What makes a better minibinder for a Vibrio chemotaxis protein

The target is a methyl-accepting chemotaxis protein from Vibrio.

Target sequence: MVKRFASHASEASTSANSASEEAANGEAQVQSTIVAVRELTAEVRNASLVVQQLDQNTQNAGSILDAISAIAEQTNLLALNAAIEAARAGEQGRGFAVVADEVRTLASRTQSSSQEIQSVLHELQEQTKTAANIISESAFGAEECVKKSLVAEQS

Starting binder sequence: SDSIKKRIKKIKEKSKEVDKFNDFIKSGKKPDPKDIKKAKKALYEIAKELTEIDKELKIEIDKIISI

Modelled complex:
Amino acid sequence: MVKRFASHASEASTSANSASEEAANGEAQVQSTIVAVRELTAEVRNASLVVQQLDQNTQNAGSILDAISAIAEQTNLLALNAAIEAARAGEQGRGFAVVADEVRTLASRTQSSSQEIQSVLHELQEQTKTAANIISESAFGAEECVKKSLVAEQS
Amino acid sequence: SDSIKKRIKKIKEKSKEVDKFNDFIKSGKKPDPKDIKKAKKALYEIAKELTEIDKELKIEIDKIISI
């Protein structure tokens, strides 16, 4: 009877030690997970900075395209007026008229090209906004993962 | 870009020269050959700057499409 009791006590002690080691390993894995998620969060924040810079560059490009469109429209009208006045100058205005027609053609082409780029830029702006939202949601998800890991550790 | 901003500024400057010449003709005054040559040169410079803007825009379009 005494030897059976001593054997059961020894087995219980061994089982308690094994449970303690498994708990310590589980806590270490939670800590490693927290570190990894925090490193991933830092990478997500770096991506956010890149997206913010892209958004600013996209807005700046839009302002430049607006200016190009405006000058192209104004140049088209200027060239039309120049062609009219070249006709009034008669033979002396023939060379002037040829260049005026060329300027008008170029201004029209510039306006069409500017409009084409503005359409692509608008799509890029929407994609940038979508990327910013995804990044923001990823950062929030990483924060929640850390909070849940900390709560589990405290249990 | 800074290059495109410089080109727009030059177009605006030369456009003022052409606009003054157009107003001079519209008023019924007779231009001498020197005035016609100067206005023609201003138009040529505008054409040159528009051509360069168009080239730069095509490069940017090609970059965006290829990505």

Every structure and binding outcome here is computed, and none is measured.

Candidate 1. What happens to predicted affinity when K5Y and K40Y are introduced into the binder? Result: It falls. In the binder's first helix, Tyr5 rests against the target's Ile64, which Lys5 only grazed. In the second, Tyr40 meets the target's Gly95 and Val99, as Lys40 did. Both replacements trade a flexible, charged chain for a ring, but the contacts do not explain the loss.

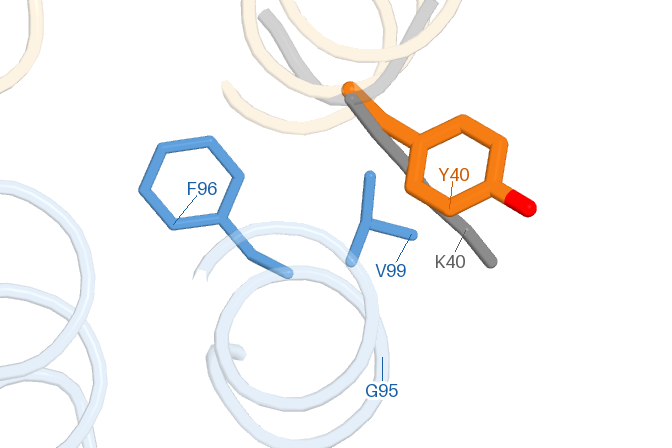
K40Y beside the target's Gly95, Phe96 and Val99, with the old side chain gray, the new one orange and target residues blue. Here and below, any dashes link polar atoms that lie close in one sampled model; only those that persist from model to model count as bonds in the text.

Candidate 2. Up, down, or flat: predicted binding after K40F and D54T? Result: Far down. No reliable binding arrangement emerges. The binder's Asp54, in the second helix, lay against the target's Arg109 and hydrogen-bonded to its Ser113. Threonine lacks the negative charge that suits a neighboring arginine, while phenylalanine puts a rigid ring where Lys40 was. Either could be responsible.

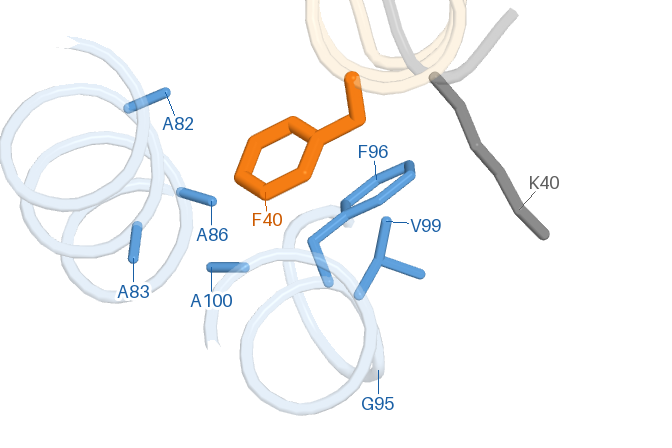
K40F with nearby target residues, including Gly95, Phe96 and Val99.

Candidate 3. How does the variant with K40L and L43I affect modelled binding: up, down, or flat? Result: Sharply down. The complex can no longer be modelled with confidence. Leu43, in the binder's second helix, sat on a hydrophobic patch formed by the target's Phe96, Val99, Ala100 and Val103. Isoleucine is just as oily but branches nearer the backbone and may fit poorly, though the loss of Lys40 could matter as much.

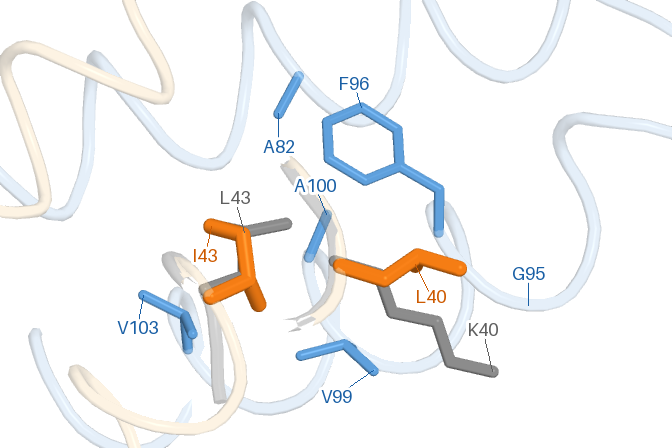
L43I and K40L laid onto the earlier design's pose, near the target's Phe96, Val99, Ala100 and Val103.

Candidate 4. If we make K12R, do we lose predicted affinity? Result: No, we gain it. Lys12, in the binder's first helix, leaned on the target's Ile71, and arginine makes only slight contact there. Farther along, the binder's Asp54 picks up the target's Thr110. The benefit may be indirect, since the local contact does not account for it. K12R is carried forward in the best design so far.

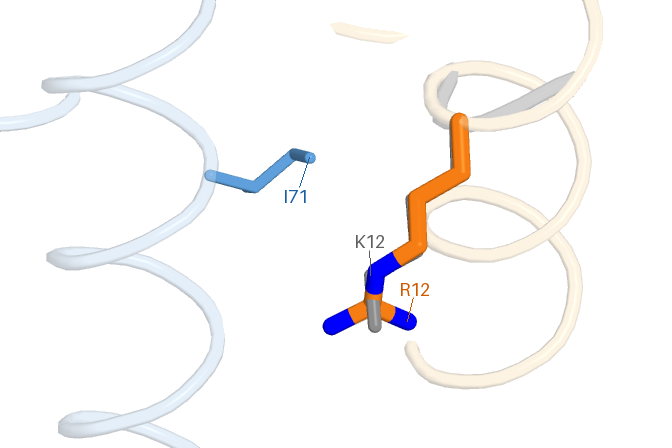
K12R next to the target's Ile71.

Candidate 5. Is I11Y predicted to be harmful or helpful? Result: Very harmful, apparently. The binder has no dependable placement on the target. Its Ile11, in the first helix, lay against the target's Ile71, a natural pairing of compact hydrophobic groups. Tyrosine's long ring and polar tip are probably hard to accommodate between the helices. Ile11 stays.

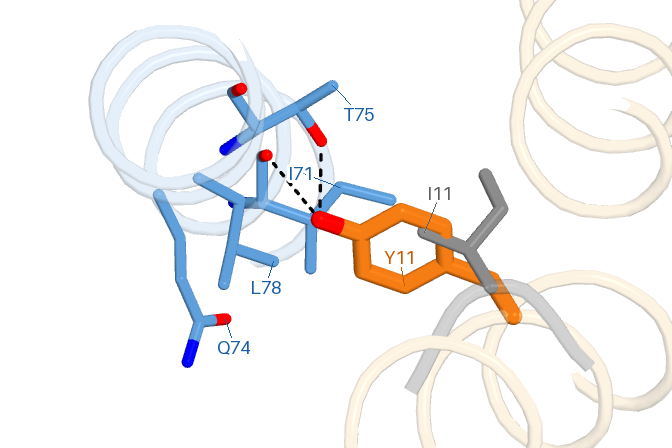
I11Y among the target's Ile71, Gln74, Thr75 and Leu78.

Candidate 6. What happens to computed affinity when R12I enters the binder? Result: It falls. Like arginine, isoleucine only brushes the target's Ile71, so the added hydrophobicity brings no extra packing. The binder's Asp54 also loses its contact with the target's Thr110. Arginine now ranks above both lysine and isoleucine, perhaps through a subtle effect on how the binder sits, and we keep it.

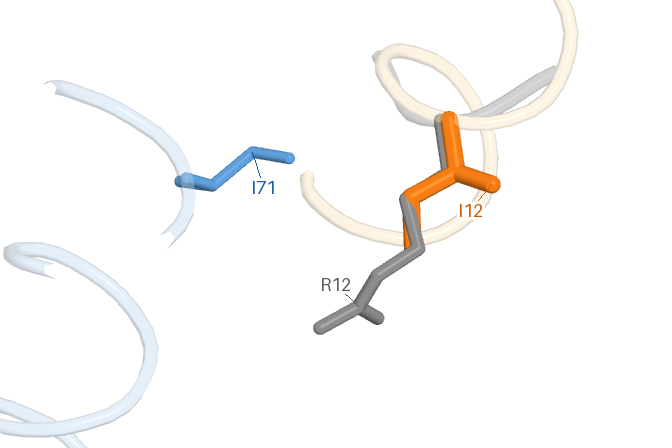
R12I beside the target's Ile71.

Candidate 7. Up, down, or flat: expected binding after K40E and I46L? Result: Far down. Glu40 touches the target's Gly95, Phe96 and Val99, as lysine does in the best design so far, but with the opposite charge. Also in the second helix, Ile46 skimmed the target's Thr75, Leu78 and Val103, whereas leucine skims only Leu78. The binder's Ile8 loses the target's Ile68 too. Charge reversal and looser packing are both plausible causes.

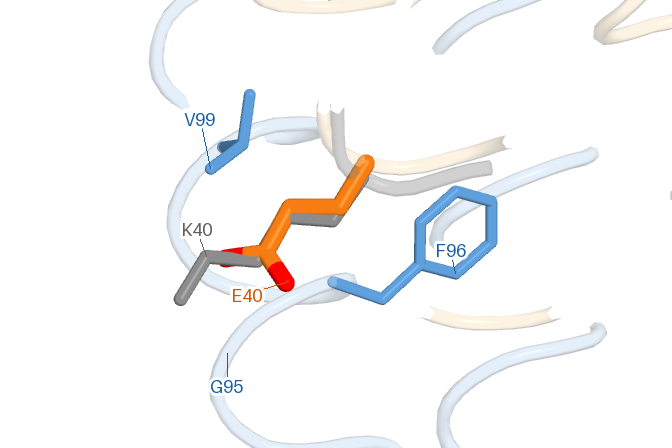
K40E against the target's Gly95, Phe96 and Val99.

Candidate 8. Answer with up, down, or flat: how do I25R and K40V affect predicted binding? Result: Steeply down. No convincing complex forms in the model. Ile25, late in the binder's first helix, rested on the target's Glu85. Arginine might seem a good partner for that acid, but complementary charges need suitable geometry. Valine, meanwhile, lacks the reach of Lys40 and is less at home in a helix. We cannot separate the two effects.

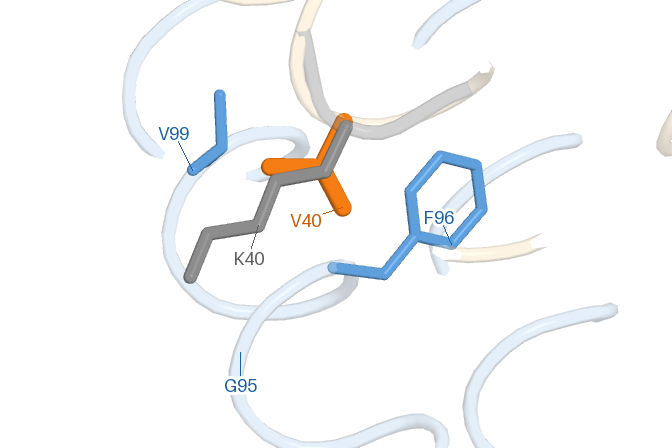
K40V laid onto the earlier design's pose, with the target's Gly95, Phe96 and Val99.

Candidate 9. If we make A39N, do we lose modelled affinity? Result: No, it is roughly kept. Asparagine meets the target's Phe96 from the binder's second helix, just as alanine did, and the binder's Lys26 gains contact with the target's Glu85. There seems to be room for a modest polar side chain, but no reward for it. Ala39 remains.

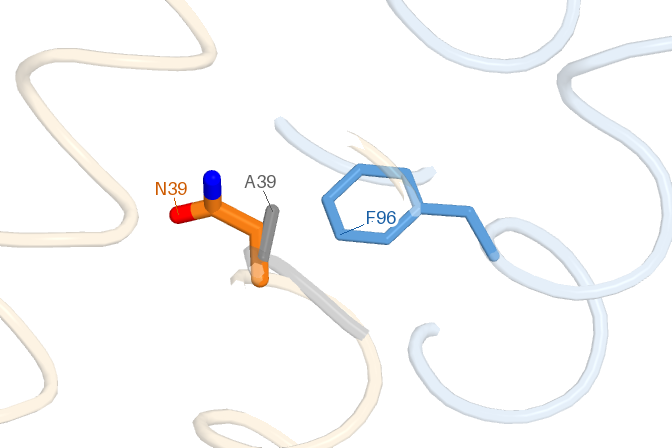
A39N beside the target's Phe96.

Candidate 10. Is I25P harmful or helpful to predicted binding? Result: Harmful, apparently. Proline still touches the target's Glu85, but the surroundings shift. The binder's Phe21 gains Glu85, while its Asn22 leaves that residue for the target's Asn81 and a hydrogen bond to the Leu78 backbone. The binder's Asp54 loses both packing and a hydrogen bond with the target's Thr110. Proline cannot donate a backbone hydrogen bond and may distort the end of the helix.

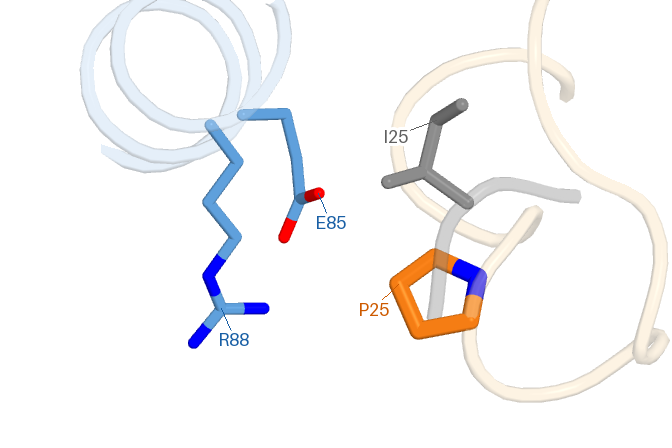
I25P near the target's Glu85 and Arg88, with the old binder laid onto the new pose.

Candidate 11. What happens to expected affinity when P31R and L50K are introduced? Result: It drops steeply. The model finds no trustworthy fit. Pro31, in the loop between the binder's helices, only grazed the target's Gln92. Leu50, in the second helix, nestled against the target's Leu106, Ala107 and Thr110. Burying a charge there is the likelier problem, although removing proline could also loosen the loop.

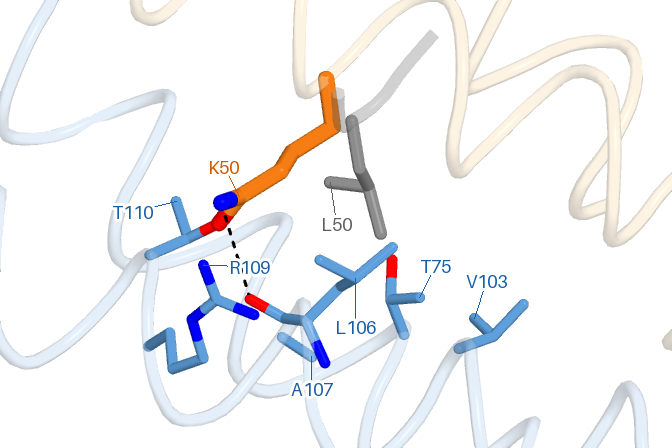
L50K among target residues including Leu106, Ala107 and Thr110.

Candidate 12. Up, down, or flat: computed binding after D19K and I61Y? Result: Up. Late in the binder's second helix, Ile61 touched the target's Ile117, and tyrosine covers both Ile117 and Glu116. A ring with a polar tip plausibly suits this partly oily, partly charged surface. In the first helix, Lys19 has less contact with the target's Leu78 than aspartate had, though lysine generally favors helices more. Neither can take sole credit, and both are carried forward.

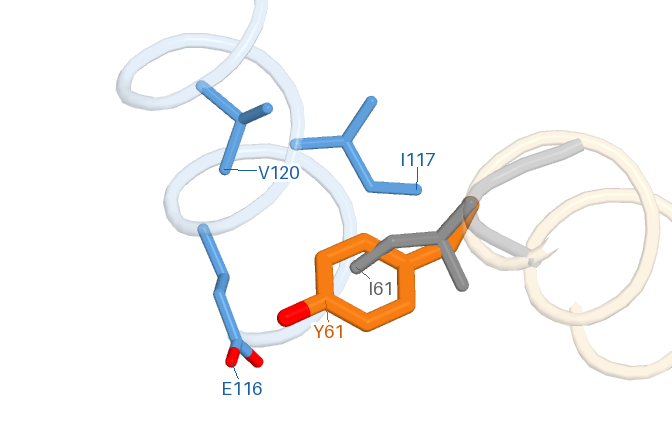
I61Y with the target's Glu116, Ile117 and Val120.

Candidate 13. How does the variant with I25L and I64P affect predicted binding: up, down, or flat? Result: Far down. Leu25 keeps the target's Glu85 and adds Phe96. The binder's Ile64 lightly touched the target's Ile117 and Val120, whereas proline holds no lasting contact. Elsewhere, the binder's Lys26, Tyr44 and Ile67 gain the target's Glu85, Val99 and Val50 respectively, while its Asn22 loses Glu85. Proline may disrupt the second helix enough to outweigh these additions, but leucine is not cleared.

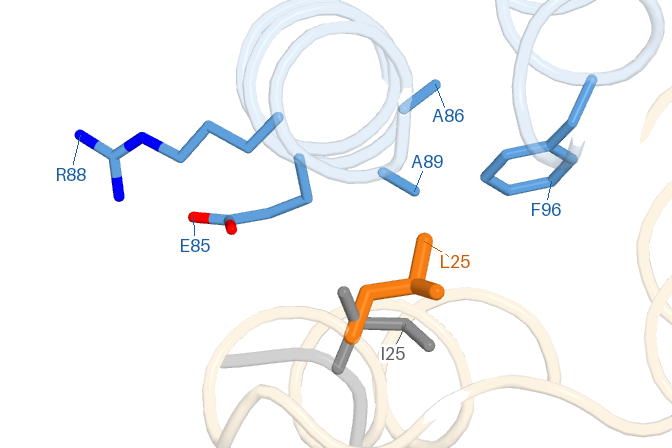
I25L near target residues including Glu85 and Phe96.

Candidate 14. If we make V18A, do we lose predicted affinity? Result: Yes, a great deal. Both residues touch the target's Leu78 from the binder's first helix, so the contacts alone do not explain it. Alanine is smaller and probably leaves a gap where valine filled hydrophobic space. Touching a residue need not mean fitting snugly against it. Val18 stays.

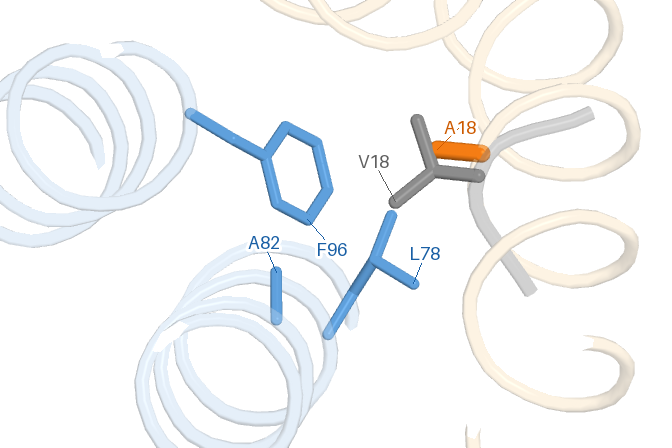
V18A with the target's Leu78, Ala82 and Phe96.

Candidate 15. Is the pairing of S1P and L50K predicted to be harmful or helpful? Result: Very harmful, apparently. The binder's placement becomes uncertain. Ser1, at its tip, touched the target's Ile64, and Leu50 lay on the target's Leu106, Ala107 and Thr110. L50K has now fared badly with two different companions, which strengthens the inference that this site needs a hydrophobic residue without proving it.

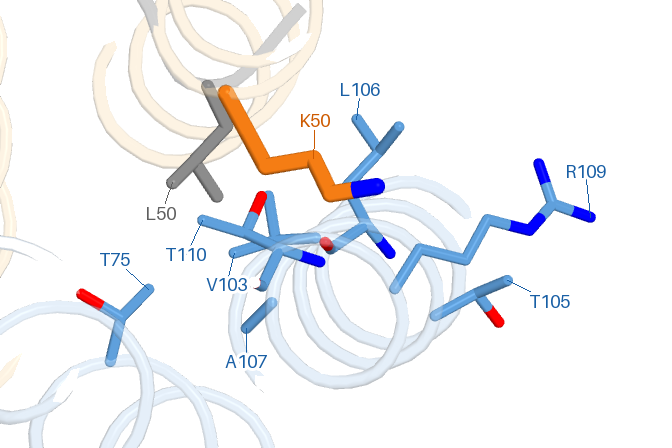
L50K laid onto the earlier design's pose, near the target's Leu106, Ala107 and Thr110.

Candidate 16. What happens to modelled affinity when S15N and I36W are introduced? Result: It rises. In the binder's first helix, Ser15 grazed the target's Thr75 and Leu78; asparagine hydrogen-bonds to Thr75 and settles against Leu78. Early in the second helix, Ile36 reached only the target's Gln92, while tryptophan spreads over Ala89, Gln92, Gly93 and Phe96. Small alanine and glycine residues probably leave room for its broad ring. The binder's Lys19 also gains the target's Leu78, its Lys26 gains Glu85, and its Asn22 trades Glu85 for a hydrogen bond to the Leu78 backbone. Both replacements are carried forward, their shares of the benefit unknown.

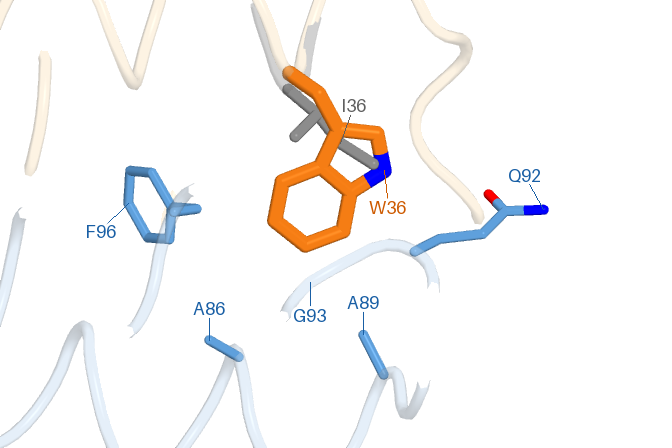
I36W with the target's Ala86, Ala89, Gln92, Gly93 and Phe96.

Candidate 17. Up, down, or flat: predicted binding after Y44K and E60Y? Result: About flat. Both sit in the binder's second helix. Lys44 meets the target's Val99 as tyrosine did, presumably with its hydrocarbon stem, and neither residue at position 60 holds on to the target. The binder's Asn15 adds packing with the target's Thr75, while its Lys5 loses the target's Ile64. Neither replacement is kept.

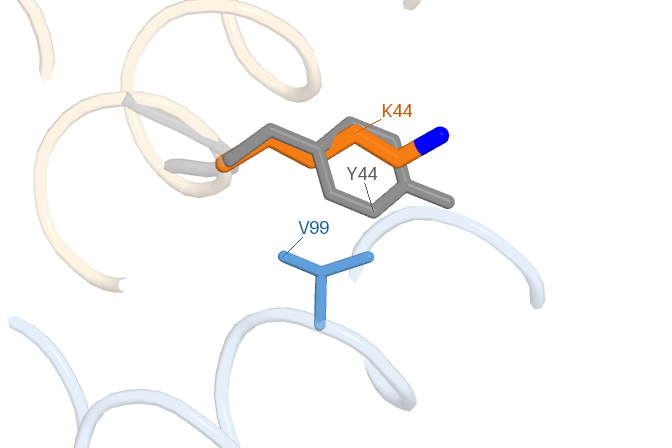
Y44K beside the target's Val99.

Candidate 18. Answer with up, down, or flat: how do I8A and D54N affect computed binding? Result: Essentially flat. Ile8, in the binder's first helix, covered the target's Ala67, Ile68 and Ile71; alanine just brushes Ile71. Asn54 gives up aspartate's salt bridge to the target's Arg109, but keeps the hydrogen bond to Thr110 and adds one to the Leu106 backbone. The binder's Asn15, Ile46 and Leu57 gain packing, while its Val18, Lys26 and Ile53 lose some. These changes may offset one another, and neither replacement is kept.

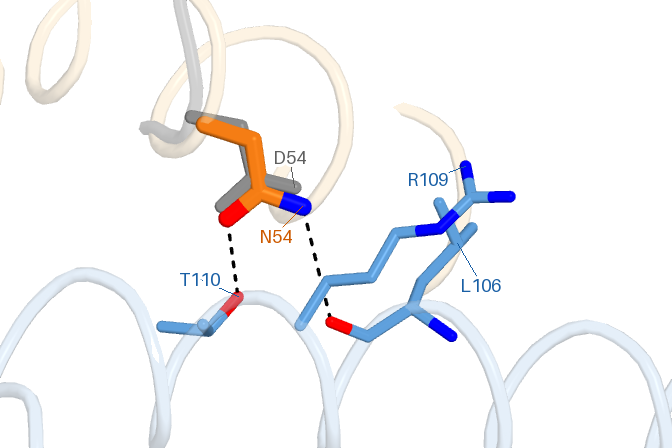
D54N with the target's Leu106, Arg109 and Thr110.

The best design overall is candidate 16, carrying K12R, S15N, D19K, I36W and I61Y. It is predicted to bind far better than the start, with a confidently modelled interface.

Final binder sequence: SDSIKKRIKKIREKNKEVKKFNDFIKSGKKPDPKDWKKAKKALYEIAKELTEIDKELKIEYDKIISI

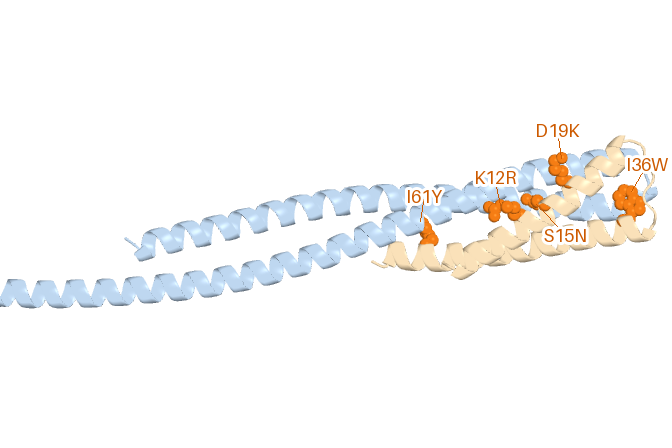
The whole final complex, with the target pale blue, the binder pale orange and the side chains that differ from the start as orange spheres.

What does this target want from a binder? The predictions favor two intact helices presenting well-fitted hydrophobic side chains. In the first, Ile11 meets the target's Ile71 and Val18 its Leu78, with the clearest evidence that size matters. In the second, Leu43 covers the target's patch around Phe96 and Val103, and Leu50 the one around Leu106. The binder's Ile4, Ile53 and Leu57 add untested packing on the target's Ile68.

Toward the ends of the second helix, the predictions favor large rings: Trp36 over the target's Ala89 to Phe96, and Tyr61 on its Glu116 and Ile117. They also favor arginine at binder position 12, asparagine at 15 to hydrogen-bond with the target's Thr75, and aspartate or asparagine at 54 to do so with its Thr110. Lys19 comes along with Tyr61, and only Arg12 shows a benefit in isolation. Binder positions 8, 39, 44 and 60 appear more forgiving.

The predictions argue against tyrosine at binder position 11, alanine at 18, lysine at 50 and proline within the helices. They also favor leaving Ile25 and Lys40 alone, since every candidate altering either fares worse, although Lys40 is never replaced by itself.